Mutating an antibody Fv against a KOW motif-containing protein

The target is a KOW motif-containing protein from Staphylococcus aureus.

Target sequence: LKQMGLKEKRIDVQLEVGEQVRIKSAPFANQVGEVQEIETDKFKLTALVDMFGRETPVEVEFDQIENL

Starting Fv, numbered sequentially along each chain: VH: QVQLVQSGAEMKKPGSSVKVSCKASGGTYRSYIIDWVRQAPGQGLEWMGGILAVRDKPKYAEKFQGRLTITADRATNTAYMELSSLRFEDTAIYYCARAGTSIDSFGALAYWGQGTLVTVSS VL: DIVMTQSPLSLPVTPGEPASISCRSNQSLNSENAPVGLNWYLQRPGQSPQVLIYFASNRAPGVPDRFSGSGSGTDFTLKISRVEAEDVGVYYCMQIFQEPYTFGPGTKVDIK

The predicted pose of the binder on its target:
Amino acid sequence: LKQMGLKEKRIDVQLEVGEQVRIKSAPFANQVGEVQEIETDKFKLTALVDMFGRETPVEVEFDQIENL
Amino acid sequence: QVQLVQSGAEMKKPGSSVKVSCKASGGTYRSYIIDWVRQAPGQGLEWMGGILAVRDKPKYAEKFQGRLTITADRATNTAYMELSSLRFEDTAIYYCARAGTSIDSFGALAYWGQGTLVTVSS
Amino acid sequence: DIVMTQSPLSLPVTPGEPASISCRSNQSLNSENAPVGLNWYLQRPGQSPQVLIYFASNRAPGVPDRFSGSGSGTDFTLKISRVEAEDVGVYYCMQIFQEPYTFGPGTKVDIK
């Protein structure tokens, strides 16, 4: 619809479940998470991030992360 | 859009157990944390524990260790708490709550059930 | 356990005027590599709690700009720039820095 072109900018990320990624975005810049689920068609994933000793699922977009 | 629906009110006697369910609907249920928080009449909120469903990994506040069991059934998107050896002071509304998963709100208890009143009386 | 306190415990307000609620912890909620582990909730009469502010200063989605949070370390503040009738209820701070997670005792905001 209105934003059909935005999906193409995010398709370059190569990720698999079980890999570690670093979050680039505040407020969690430099936090590392383990990928649990990838929604390639929506350009996002869910990673488990250790927050205060507790594994916490975080949904992030591909442009908010970098591979380790 | 996530909705949490809890089981109905319970009347219990001291020494018995109660099991409260929390069914999640709407949204994606692949990875989530469900926490349990209670509120005695006229009192504040008390965190009891929670579970990371994808790992089947519960955690409990020390004061409930040994009496509280938290489980999750991923097939039905339902979490449970069971509190045993009930006492009069366990009379409370028991809430389930799910943390938000977006980067701007994860860790916060963003979705709450309607609460389940458990009354412990003779 | 981290003990949370709030001040005042009861806050009568007039609609249109500002309100301020203080929350204090008995140890720092800051971490070098993580956000401040302090959230704010509102429980309106007869309702479940709802999140207002997470990580001390971030408004949750859908929360009006009249709500703001600030603070770090052991001292935190929730401000309502212009109170509305729908803002009545009990406001709780909650630390998520260290298990067991603990709430403040609540601040009851009510219309004068």

Every structure and every change in binding described here is a prediction, not a measurement.

The first variant is VH D35S + VL I96Q. In the starting design, VH D35 in CDR-H1 forms a salt bridge with target R54, and VL I96 in CDR-L3 rests against target F52. Next to the start, this variant is predicted to bind far worse, and it is dropped. No reliable bound structure emerges. Removing a charge partner and making a hydrophobic contact polar could both hurt, but their effects cannot be separated.

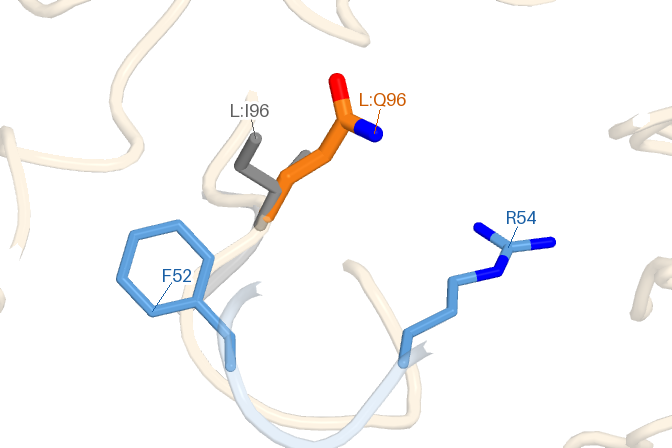
VL I96Q laid onto the starting pose near target F52 and R54, with the old side chain gray, the new one orange and target residues blue. Only one of the repeated predictions is pictured each time, with dashes for its possible hydrogen bonds; the text goes by what most predictions agree on, which may be fewer bonds.

VH Y29S replaces a CDR-H1 tyrosine that has no stable contact with the target. The computed result is a gain in affinity, making this variant the current lead. The serine only grazes target E37, T46 and E59, so the benefit may be indirect: a smaller residue could let the loop settle against this acidic surface.

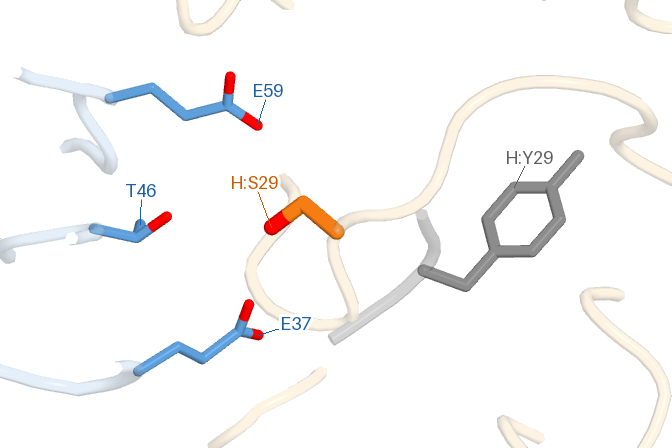
VH Y29S near target E37, T46 and E59.

VH D35E + VH T101E lengthens the partner of target R54 and replaces a CDR-H3 threonine that lies against target P57 and shares a backbone hydrogen bond with target E59. Introducing the pair decreases predicted affinity. The salt bridge survives, but VH E101 sits close to target E59. Repulsion between these carboxylates is a likely cause, though VH D35E may contribute.

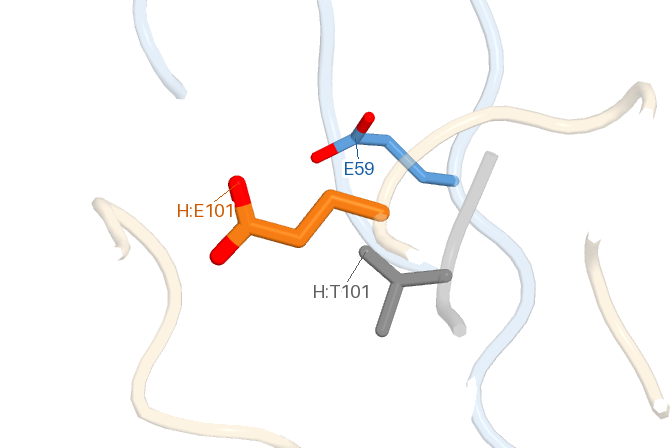
VH T101E beside target E59, with the earlier binder laid onto the new pose.

Next is VH S31A + VH I103F + VL V36I. VH S31 hydrogen bonds to target E37 through both side chain and backbone and touches target P57. VH I103, in CDR-H3, meets target I23 and V58, while VL V36 has no regular partner. Beside the current lead, the variant is predicted to bind worse. The alanine adds target Q36 but loses the side-chain bond to E37, and the phenylalanine lies on target S25, F28 and V60. The lost bond is one plausible cost.

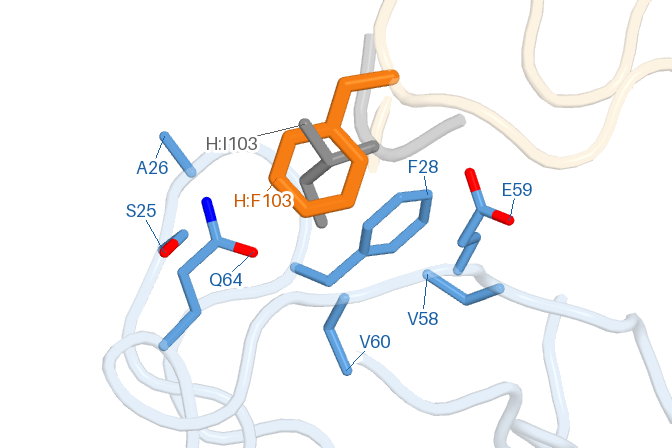
VH I103F near target S25, F28 and V60.

VL A34N changes a CDR-L1 alanine that touches target F52. The model gives a loss in affinity. Yet the asparagine keeps that contact, adds target M51 and hydrogen bonds to the F52 backbone, so the contacts do not explain the loss.

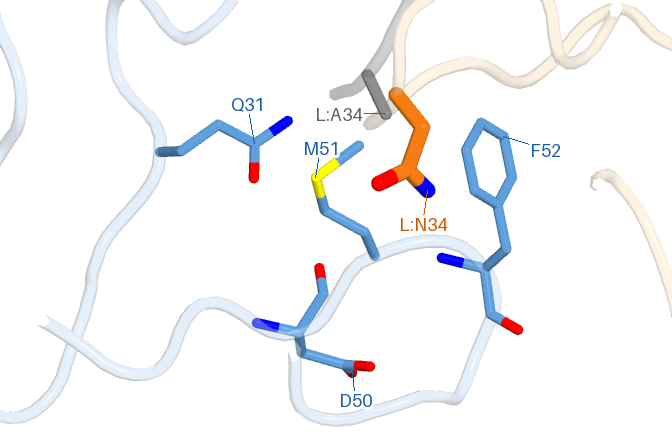
VL A34N near target Q31, M51 and F52.

VH I103F now comes alone, replacing the isoleucine against target I23 and V58. Introducing it lowers predicted affinity. The ring meets target Q64 instead, while VL A34 loses target F52 and VL P35 loses target F28. In this background, the larger side chain seems to disturb the neighboring hydrophobic contacts.

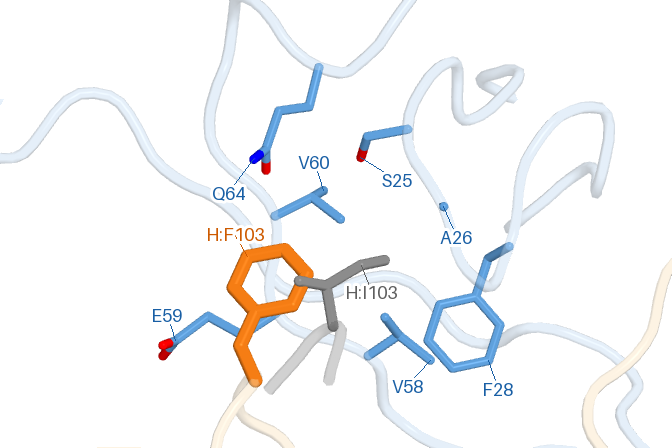
VH I103F near target F28, V58 and Q64.

VH S102P alters a CDR-H3 serine that just brushes target V58. Relative to the current lead, predicted binding is far worse. The proline contacts target V58 and E59, but its neighbor VH T101 loses both target P57 and the backbone hydrogen bond to target E59. Proline restricts backbone geometry, and here it probably pulls the loop out of its pairing with the target strand.

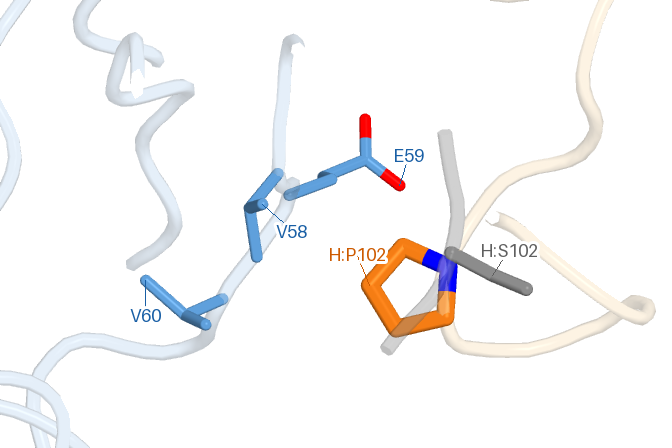
VH S102P near target V58, E59 and V60.

In VH G50Y + VH F106S + VL E99D, the original glycine and glutamate only skim target R54, whereas VH F106 in CDR-H3 sits among target F28, M51, T56 and V58. The prediction is essentially no change in affinity, and the current lead stays. VH S106 keeps target F28 and V58 and hydrogen bonds to the target P57 backbone. VH Y50 leans on target R54, and VL D99 has no lasting contact. The new interactions may offset the loss of the phenylalanine ring.

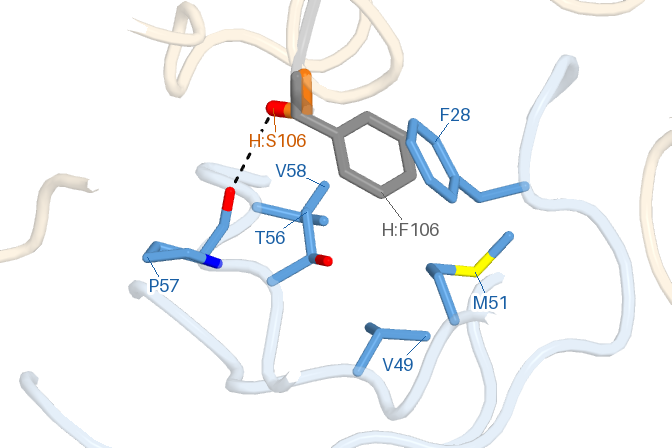
VH F106S near target F28, M51, P57 and V58.

VL F55Y adds a hydroxyl to a CDR-L2 ring that touches target F28 and M51. Introducing it increases predicted affinity, and it joins the current lead. The tyrosine keeps F28 and gives up M51, while VH T101 gains contact with target E59. No hydrogen bond from the hydroxyl to the target appears, so the cause is unclear, though a small shift in fit is possible.

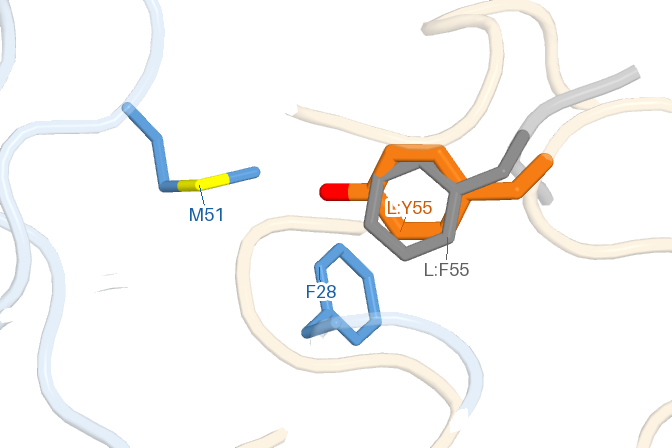
VL F55Y near target F28 and M51.

VH F106E replaces the ring now surrounded by target F28, V49, M51, T56 and V58. Compared with the current lead, this variant is expected to bind worse. The glutamate retains only F28. Since serine was tolerated here in combination, the likely problem is a charge in a largely nonpolar patch, with too little to make up for the lost packing.

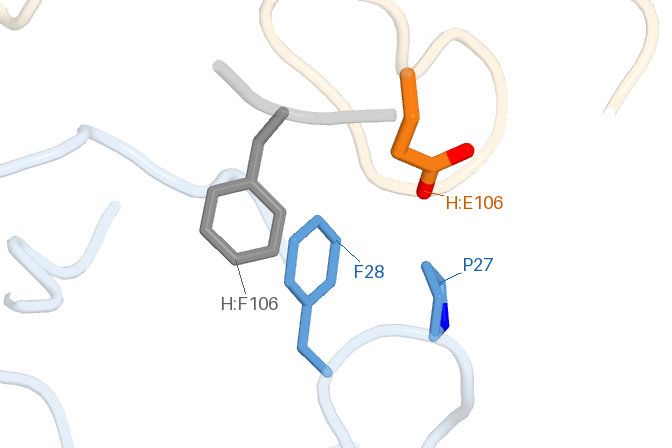
VH F106E near target P27 and F28, with the earlier binder laid onto the new pose.

VH I103F + VL A34N changes residues that currently touch target I23 and F52, respectively. The computed outcome is a loss in affinity. The phenylalanine spreads over target I23, S25, A26, P27, F28 and V60, and the asparagine meets target M51 and F52. However, VH K59 loses its hydrogen bond to the target G53 backbone and VL P35 leaves target P27, which may offset the wider contact.

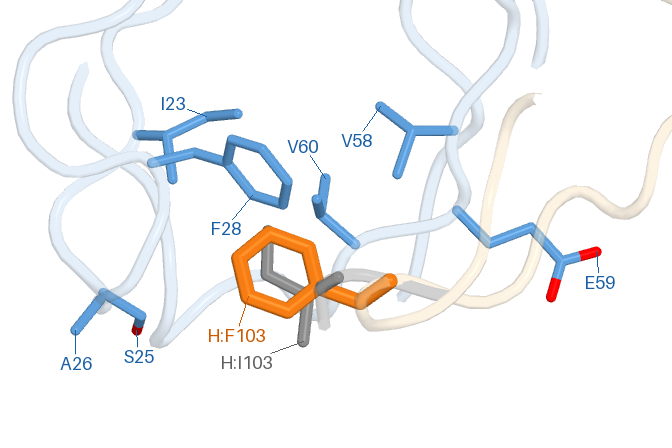
VH I103F near target I23, S25, F28 and V60.

In VH G100S + VL A34N + VL E99L, the original glycine lightly touches target P57, the alanine rests on target F52, and the glutamate grazes target R54. Introducing all three raises predicted affinity, and they are carried forward. VH S100 remains a marginal contact. VL N34 now hydrogen bonds to target Q31 and touches target M51, VL L99 lies against target G53 and R54, and VH K57 gains a salt bridge with target E55. Any of these could help, so no single mutation earns the credit.

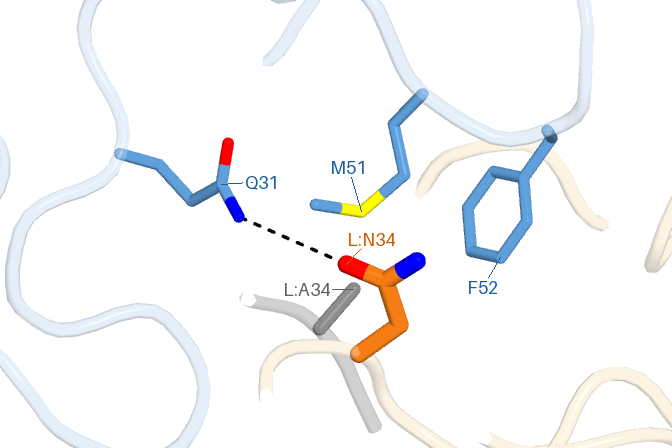
VL A34N near target Q31, M51 and F52.

VH S102G removes the side chain of the serine at the edge of target V58. Next to the current lead, it is predicted to bind about equally well and is not kept. Glycine makes the same faint contact, although VH I103 loses target V58. Together with the proline result, this suggests that backbone shape matters more here than the serine hydroxyl.

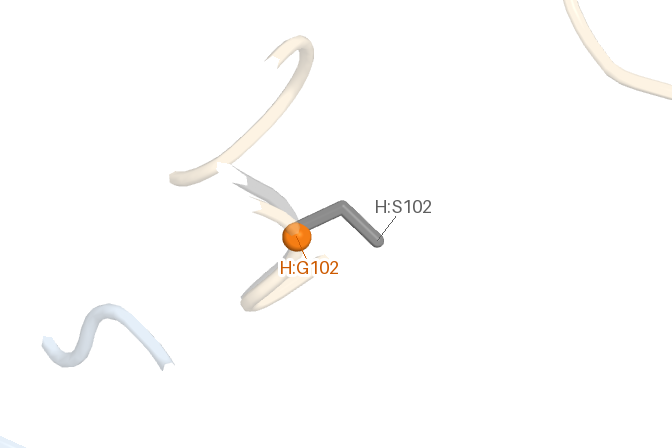
VH S102G, with no target residue close enough to be drawn.

VH I103F + VL S31P changes an isoleucine now against target F28 and V58, and a CDR-L1 serine with no consistent contact. The model gives a gain in affinity, and this variant becomes the current lead. The ring covers target I23, S25, A26, P27, F28 and V60. The new proline finds no partner, but VL P35 regains target P27 while leaving target F52. The ring covered the same residues in a variant that lost ground, so its contacts alone do not explain the gain. The proline may shape CDR-L1 favorably, or the mutations already adopted may help accommodate the ring.

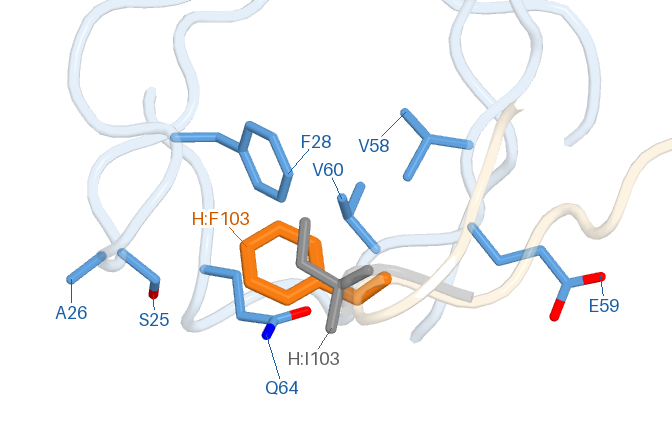
VH I103F near target S25, A26, F28 and V60.

Next comes VH D35E + VH R55G + VH G107S. VH D35 pairs with target R54, VH R55 in CDR-H2 forms salt bridges with target E34 and E55 and touches target L48, and VH G107 brushes target F52 and T56. Introducing these mutations decreases predicted affinity. VH E35 keeps its salt bridge, but neither VH G55 nor VH S107 holds a contact. Losing the arginine's charge pairs is the likeliest cost, though it is not tested alone.

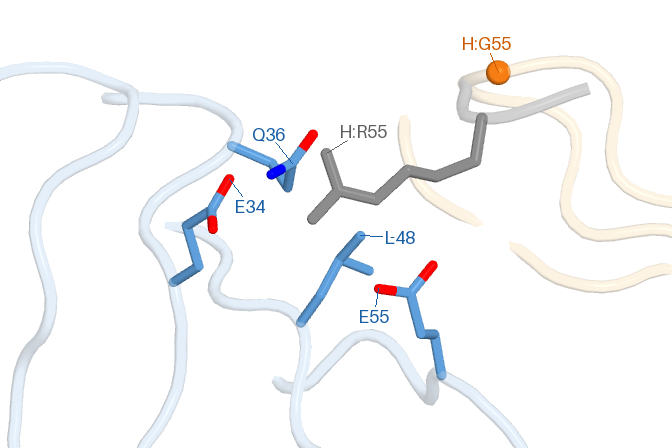
VH R55G near target E34, L48 and E55.

VH R30L + VL P35A replaces an arginine whose backbone hydrogen bonds to target E37 and a proline against target P27 and F28. Predicted binding is about the same as for the current lead, which is retained. The leucine preserves the hydrogen bond, as a backbone interaction allows. The alanine keeps only F28, and VH F103 also loses target P27, but a new contact from VL N33 to target F28 may compensate.

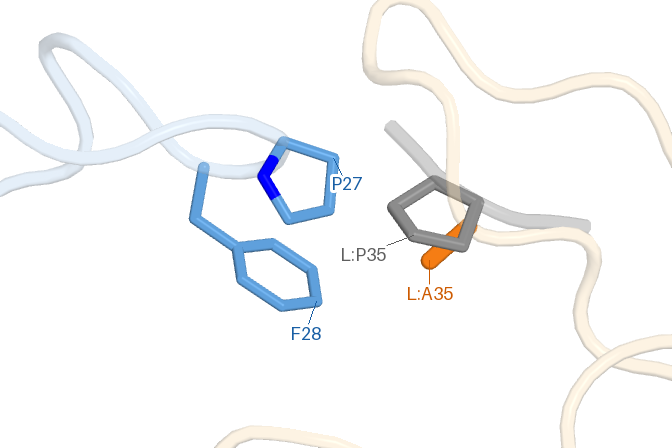
VL P35A near target P27 and F28.

VL L99F enlarges the CDR-L3 leucine resting on target G53. The prediction is a loss in affinity. The ring contacts target R54 instead, and although other VL residues gain contacts, VH F106 loses target F52 and VL Y101 loses its hydrogen bond to the F52 backbone. The bulkier residue probably rearranges the fit around this target loop.

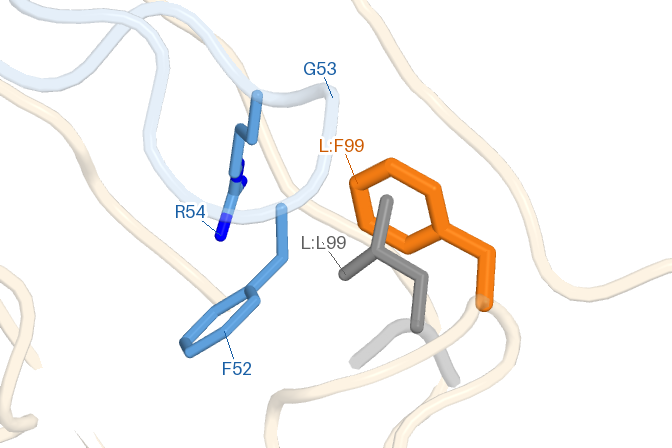
VL L99F near target F52, G53 and R54.

The best design carries VH Y29S + G100S + I103F and VL S31P + A34N + F55Y + E99L. It is predicted to bind far better than the start, and its interface is modelled with confidence.

Final sequence: VH: QVQLVQSGAEMKKPGSSVKVSCKASGGTSRSYIIDWVRQAPGQGLEWMGGILAVRDKPKYAEKFQGRLTITADRATNTAYMELSSLRFEDTAIYYCARASTSFDSFGALAYWGQGTLVTVSS VL: DIVMTQSPLSLPVTPGEPASISCRSNQSLNPENNPVGLNWYLQRPGQSPQVLIYYASNRAPGVPDRFSGSGSGTDFTLKISRVEAEDVGVYYCMQIFQLPYTFGPGTKVDIK

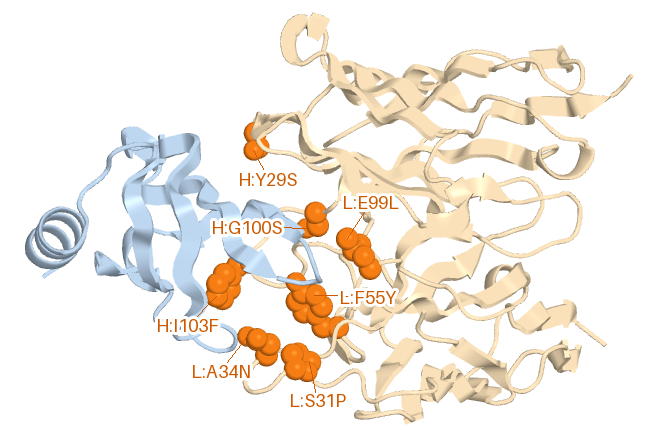
The final complex, with the target pale blue, the binder pale orange and side chains that differ from the start as orange spheres.

The predictions favor a binder that covers the target's hydrophobic surface around P27, F28, M51 and F52 with aromatic and nonpolar side chains. These include VH F106, VL Y55, VL I96 and VL Y101, plus VH F103 when the surrounding sequence suits it. Leucine is preferred to phenylalanine at VL 99, and VH I33 and L52 provide nonpolar contact with target P57.

Around that surface, they favor complementary polar groups: VH D35 for target R54, VH R55 for target E34 and E55, VH K57 for target E55, and small hydrogen-bonding serines at VH 29 and 31 for target E37. They also favor keeping the backbone of VH T101 paired with target E59. The changes to avoid are proline at VH 102, a negative charge at VH 106 and, judging from combined mutations, a negative charge at VH 101 or removal of the salt bridges at VH 35 and 55.